User: The target is a molybdopterin-guanine dinucleotide biosynthesis protein from Micrococcales: MLIDAIVLSGGRSARLDSVPKSEFTVDGVTLLERTIAAIEGARHIVVVGPQPGRPLPDSVLLAREDPPYSGPVAAIAAGLDALREGFLSPTGRAGDVAEPSEATLVLACDMPQVHLAVGALEQALAAHPDADGVIAVDSGDREQPLAACYRTHAIAEAVARRRAAGPLDSMRVFELIEDLDLRPVIVPAGTTSDVDSWADAARLSALPPTNR

The starting design is a 94-residue minibinder: MYRALYWIFASDEQPDLEDELRALLDRLAESPAVRVVRLLAREYGPGKRRKGKRRQYFFLLIAFSDREALDAGARAVRRLLAGYPVFASEMEAR

In silico complex, binder last:
Amino acid sequence: MLIDAIVLSGGRSARLDSVPKSEFTVDGVTLLERTIAAIEGARHIVVVGPQPGRPLPDSVLLAREDPPYSGPVAAIAAGLDALREGFLSPTGRAGDVAEPSEATLVLACDMPQVHLAVGALEQALAAHPDADGVIAVDSGDREQPLAACYRTHAIAEAVARRRAAGPLDSMRVFELIEDLDLRPVIVPAGTTSDVDSWADAARLSALPPTNR
Amino acid sequence: MYRALYWIFASDEQPDLEDELRALLDRLAESPAVRVVRLLAREYGPGKRRKGKRRQYFFLLIAFSDREALDAGARAVRRLLAGYPVFASEMEAR
């Protein structure tokens, strides 16, 4: 199965004094680096967010929703746009455009243990050829739309429909995906634990980028 | 070089879209400024249509030698696609 990935790294981090979540480290590795490592088998990876403090691998695309901080749906749209444009941009040659992937992983970068979900999501989607995607479900039975693997045509159609109807800014992810046939994937406890506050950072042993 | 990419999502309410796209692309390809035309058509869903509904997408790449050709070609394509859900990307290649 040909898979591309979108990593969302551009949240405001209001509960972390605007320190970028993606730059927190667990065992010296940033949350963004951990997320990219979890999806290194993807054909193309786009990070949607501000320029990271540590360099991205040369093969990883960087994109941004415009205006910045327009919410996760706008960020997913920017990622899908960049995946198509990125196929053109690195070489600039006519005819180099690859077909859309069969699936697109959509991951927030604030879950230090997300690597535990990626294989399960890919396997579950392969087992469900009729589904529009698969979505991680945590121990509270909450669906995690930013820990999910969507059929690329399904998520792209959903974005295209919403974009045709109006602006994507401040749209909730559940509103974007509400009509998709998504199959739940129960993931190990802690897989989708995220860093959203200083209390979360302490609990997950995530350190801020400068420790200053 | 200049490229236009379209990801077009269609329904059975517009059954002639593929034919109309191909006719438009044939006309565009008459210009020497149109260097590449690739159209891919795919159906998606679990097999046979239910209640007459069908989901289909087209992936369309057009490459142009200059900006004026891109602008004219993109206007023609977007006019045909008015009312369809579309991802569109129109850019200069590096």

Where do they meet?

Expert: The binder's four strands lie against target helices around R84 to L88 and H153 to R161, and the target loop from V97 to P100. All structures and binding changes here are computed, not measured.

User: Binder F9, on strand 1, touches target H153, A156, E157 and A160, while L40, on strand 2, touches target E99. Should I prioritize F9V/L40F?

Expert: No, predicted binding falls sharply. No reliable pose emerges, and this design alone cannot separate the two mutations.

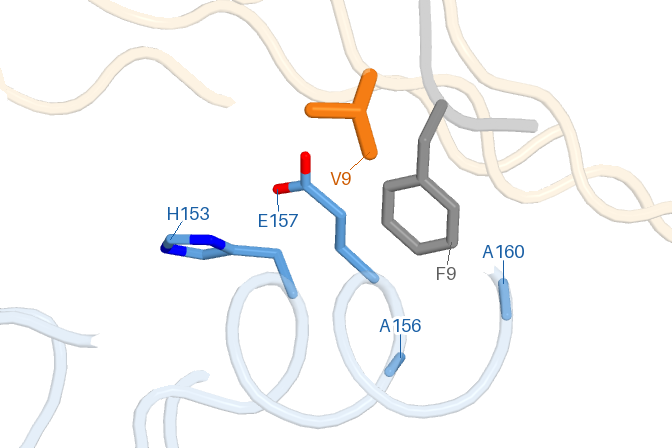
F9V beside target H153, A156, E157 and A160, with the old side chain gray, the new one orange and target residues blue. The close-ups each come from a single predicted structure, whose polar contacts are dashed; some don't hold up in repeat predictions, and the text doesn't count them.

User: Binder loop residue P46 rests on target D130. Does P46R tighten or loosen the complex?

Expert: Neither; modelled binding is about the same. Arginine only grazes target D130, forming no salt bridge despite their opposite charges.

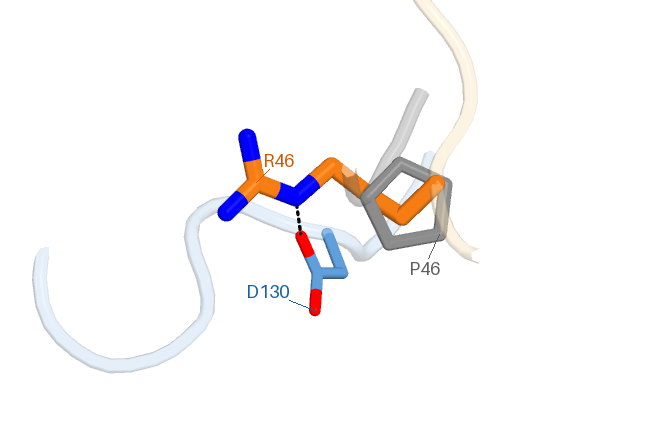
P46R beside target D130.

User: Any binding penalty from F9V alone, where the ring covers the target's H153 to A160 patch?

Expert: Yes, a large predicted penalty, with no dependable pose. This mutation is enough to cause a steep loss, probably because valine is too short to cover that helix face.

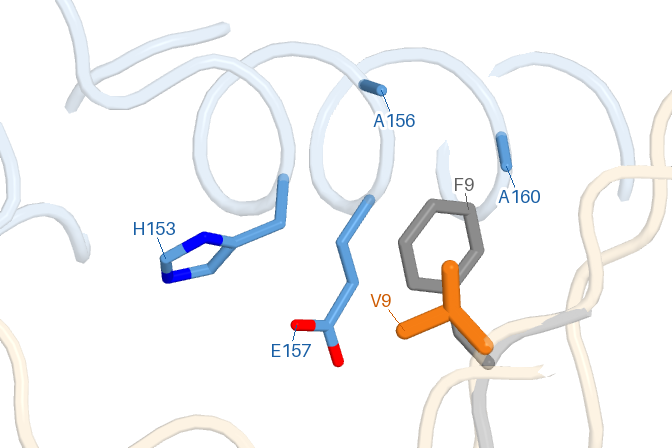
F9V laid onto the earlier pose, with target H153, A156, E157 and A160.

User: Binder R38, on strand 2, skims target G95 and V97. Should I prioritize R38E?

Expert: There is no particular reason to; predicted binding hardly moves. Glutamate rests against target V97, and neither side chain makes a salt bridge, which may explain why reversing the charge matters little.

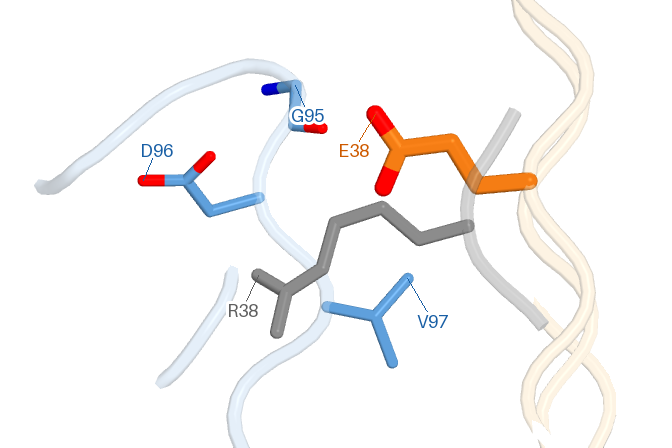
R38E near target G95, D96 and V97.

User: On strand 1, binder L5 touches target L88, and F9 covers its helix patch. Does L5F/F9L tighten or loosen the complex?

Expert: It greatly loosens the modelled complex, leaving the binder's placement uncertain. Losing the F9 ring is a plausible cause, given F9V, but L5F could contribute.

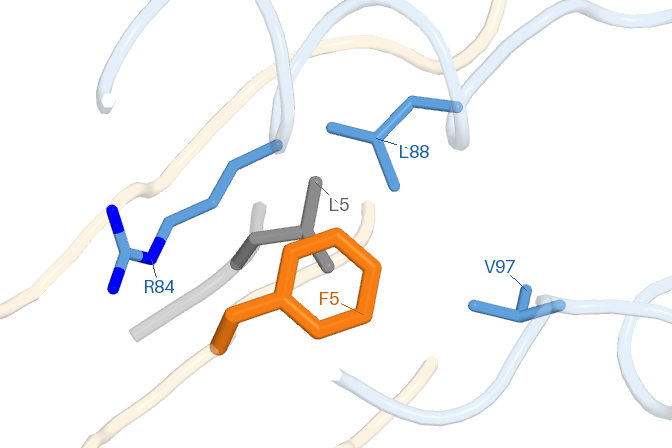
L5F near target R84, L88 and V97.

User: Binder F59, on strand 3, lies against target V97 and P100. Any penalty from F59A?

Expert: None predicted, and no bonus either. Alanine only brushes the target loop, and the binder shifts. Binder Y44 loses its hydrogen bond to target E157, while binder S89 gains one to target R84. Such exchanges may offset the missing ring.

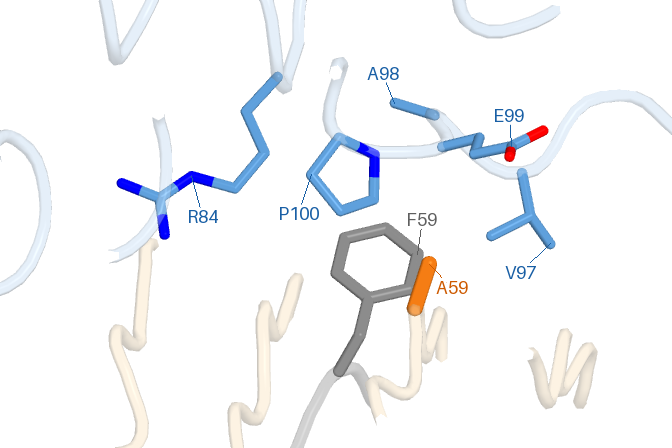
F59A with target R84 and V97 through P100.

User: Back at binder L5, against target L88, is L5Y worth prioritizing?

Expert: Not especially; expected binding stays level. Tyrosine keeps target L88 and reaches R84, but the extra packing apparently adds little.

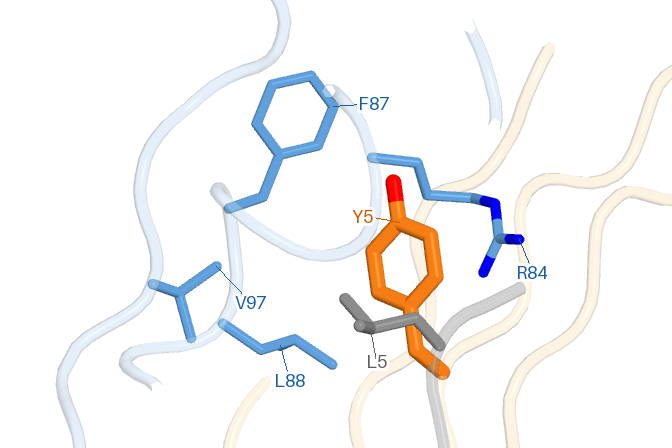
L5Y among target R84, F87, L88 and V97.

User: Binder W7, on strand 1, contacts target R84, P100, T152 and A156. Binder R55, on strand 3, forms a salt bridge with target D132. Does W7M/R55H tighten or loosen the complex?

Expert: It loosens the modelled complex, and no trustworthy pose remains. Losing either the broad ring or the charge pair could be responsible. The starting design is still the incumbent.

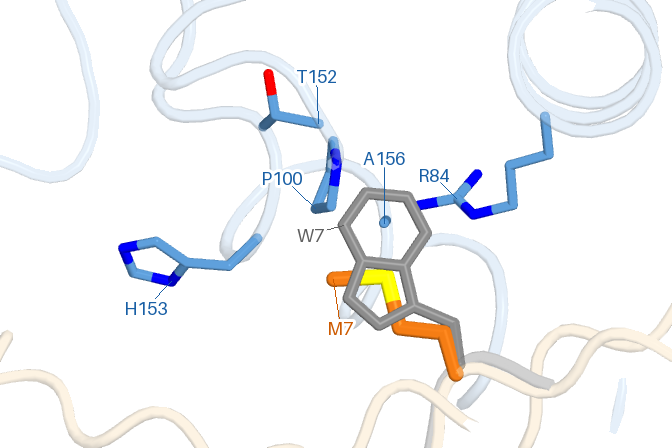
W7M among target R84, P100, T152, H153 and A156.

User: Binder loop residue F87 touches target L80, D81, R84, A156, V159 and A160. Binder S89, on strand 4, hydrogen-bonds to target E85. Any penalty from F87P/S89E?

Expert: None; it's a predicted bonus, and this design becomes the incumbent. The binder repositions, with P87 against target A160 and R161. Binder E89 forms salt bridges with target R84 and R163, though it sits near the like-charged target D81. Those bridges may outweigh the lost aromatic packing, but the two mutations' effects are not separated here.

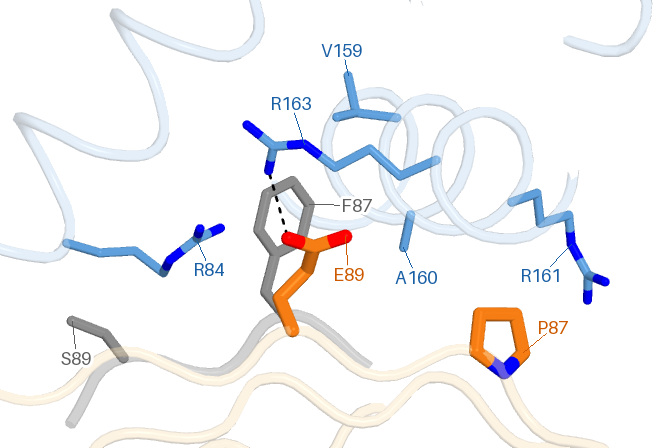
F87P/S89E, the old binder laid onto the new pose, with target R84, V159, A160, R161 and R163.

User: Binder Y57, on strand 3, now touches target P100 and H153. Should I prioritize Y57F?

Expert: Yes, predicted binding rises greatly, making this the incumbent. The ring keeps both partners, while binder R42 and K48 gain hydrogen bonds to the backbone of target S101 and D179, respectively. Removing the hydroxyl may spare the cost of burying a polar group and let the binder settle closer.

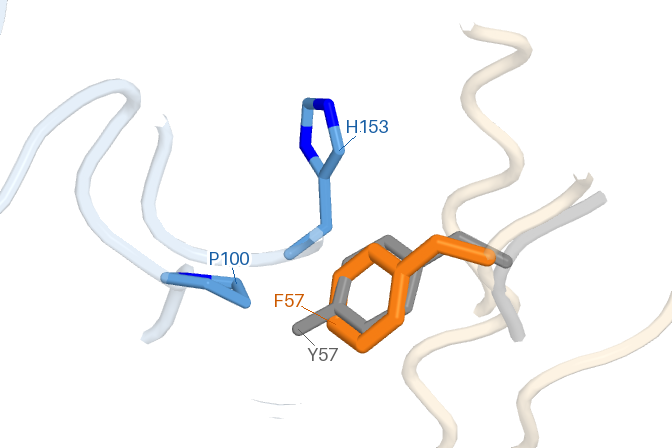
Y57F beside target P100 and H153.

User: Binder E89 pairs with target R163 and touches target R84 and A160, near D81. Does E89Q tighten or loosen the complex?

Expert: It loosens the modelled complex severely. Glutamine retains only target A160, and binder L5 and F59 lose contact with target F87. Since the size barely changes, the negative charge is probably what matters.

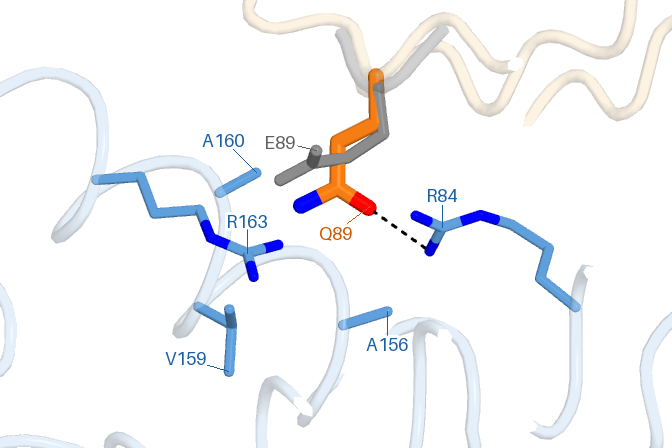
E89Q with target R84, A156, V159, A160 and R163.

User: Binder R3, on strand 1, touches target L88 and P90. Binder Y44, on strand 2, lies on target H153 and A154, hydrogen-bonding to E157 and the H153 backbone. Any penalty from R3E/Y44A?

Expert: Yes, a penalty is predicted. E3 keeps target L88 and hydrogen-bonds to the backbone of target S89, while A44 merely touches target H153. Losing tyrosine's hydrogen bonds is a plausible cause, though neither mutation is tested alone.

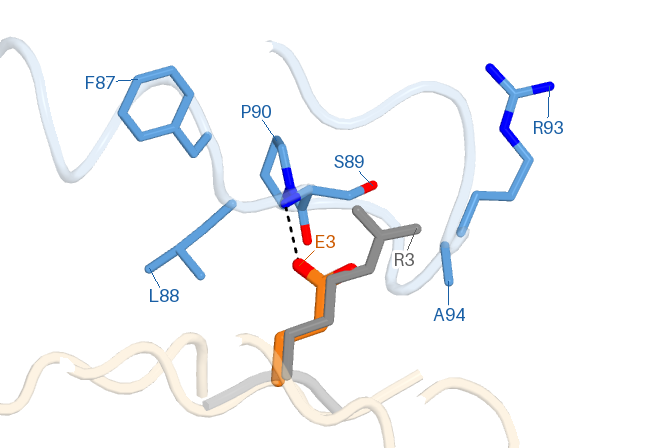
R3E near target F87, L88, S89 and P90.

User: Binder F9 still covers target H153, A156, E157 and A160. Does F9Y deserve priority?

Expert: Not particularly; predicted binding is essentially unchanged. Tyrosine keeps that packing and hydrogen-bonds to target R84, while binder R3 and L5 lose some contacts. Retaining the ring likely explains why it is tolerated where valine is not.

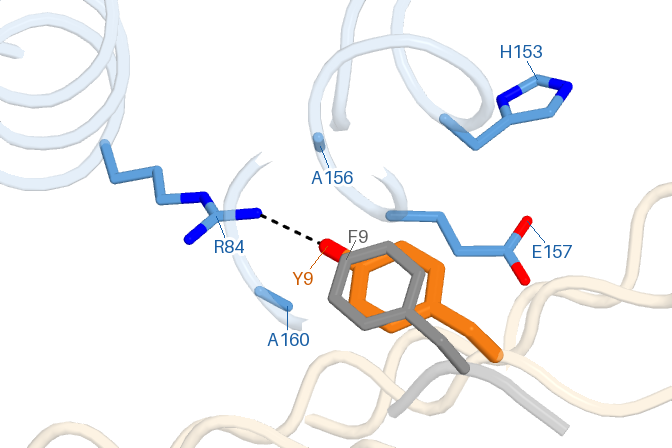
F9Y with target R84, H153, A156, E157 and A160.

User: Binder W7 sits against target R84, P100, T152 and A156. Does W7Y tighten or loosen the complex?

Expert: It tightens the modelled complex and joins the incumbent. Tyrosine keeps all those partners except T152. Elsewhere, binder R3 hydrogen-bonds to the backbone of target F87, and binder R55 gains a salt bridge with target E157. A smaller ring may let the surrounding sheet seat better.

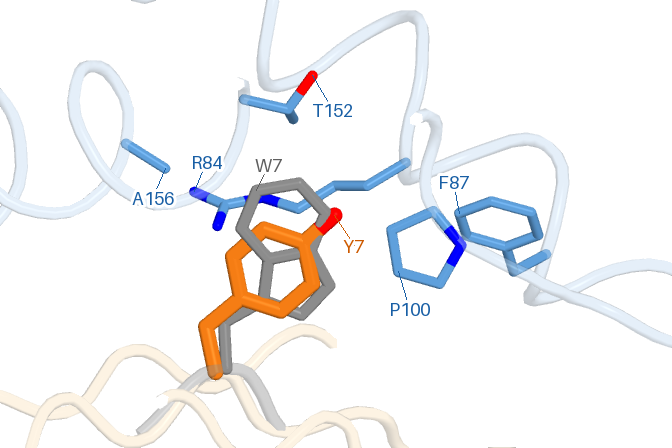
W7Y among target R84, F87, P100, T152 and A156.

User: Binder R38 now touches target V97 and hydrogen-bonds to the backbone of target A98. Any penalty from R38F?

Expert: Yes, there is a predicted penalty. Phenylalanine finds no lasting contact and cannot supply that hydrogen bond. With glutamate tolerated earlier, this position seems to suit a flexible polar side chain.

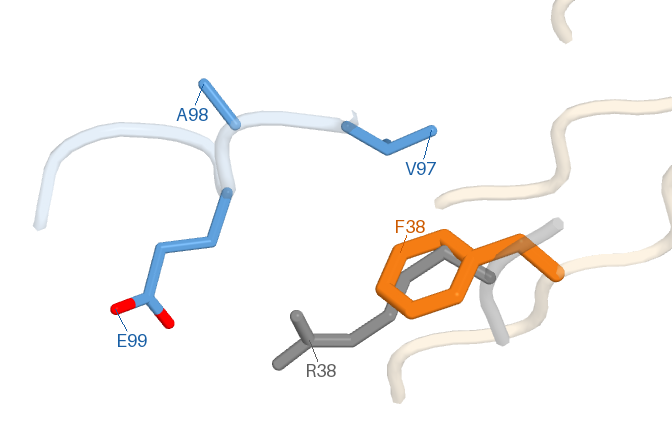
R38F near target V97, A98 and E99.

User: Binder F57 rests on target P100 and H153. Should I prioritize F57I?

Expert: No, expected binding drops steeply. Isoleucine keeps target H153 but loses P100, and binder R42 loses its hydrogen bonds to the backbone of target P100 and S101. A flat ring probably spans this gap better than a short, branched side chain.

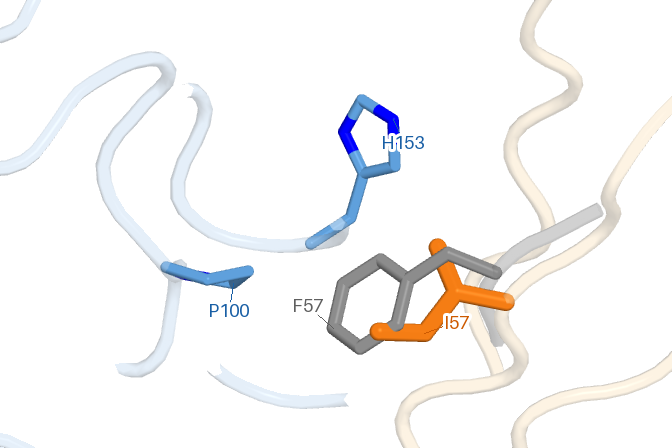
F57I beside target P100 and H153.

User: Binder F9 touches target A156, E157 and A160, while M91, on strand 4, touches target D81, R84, E85 and L88. Does F9Y/M91R tighten or loosen the complex?

Expert: It loosens the modelled complex. Y9 again hydrogen-bonds to target R84. R91 pairs with target D81, but gives up methionine's packing and brings positive charge near target R84 and R163. That makes M91R the likelier cause, although F9Y's neutral result comes from an earlier incumbent.

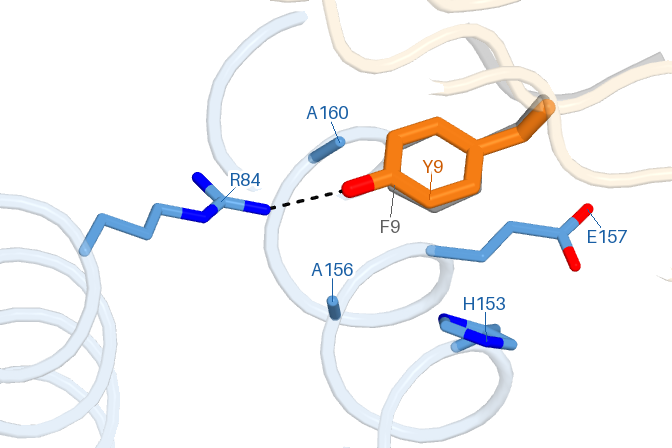
F9Y beside target R84, H153, A156, E157 and A160.

User: Which design is best overall?

Expert: The incumbent carrying W7Y/Y57F/F87P/S89E, predicted to bind far better than the start: MYRALYYIFASDEQPDLEDELRALLDRLAESPAVRVVRLLAREYGPGKRRKGKRRQFFFLLIAFSDREALDAGARAVRRLLAGYPVPAEEMEAR

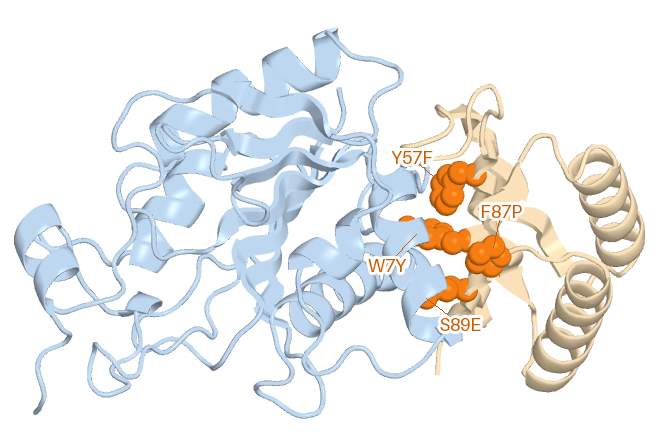
The whole final complex, with the target pale blue, the binder pale orange and side chains that differ from the start as orange spheres.

User: What does this target want from a binder?

Expert: The predictions favor aromatic rings facing target P100 and the helix from H153 to A160: tyrosine at binder position 7, phenylalanine or tyrosine at 9, and phenylalanine at 57. They also favor glutamate at binder 89, facing target R84 and R163, here accompanied by proline at binder 87.

Around that core, the favored design keeps binder L5 and M91 against target R84 and L88, with hydrogen bonds or salt bridges from binder R38, R42, Y44 and R55. Binder positions 46 and 59 appear more forgiving, at least in the starting design.

The predictions argue against short branched side chains at binder 9 or 57, neutralizing 89, and phenylalanine at 38. More tentatively, since the evidence comes from paired mutations, they discourage trimming Y44 or placing a positive charge at 91, beside the target's arginines.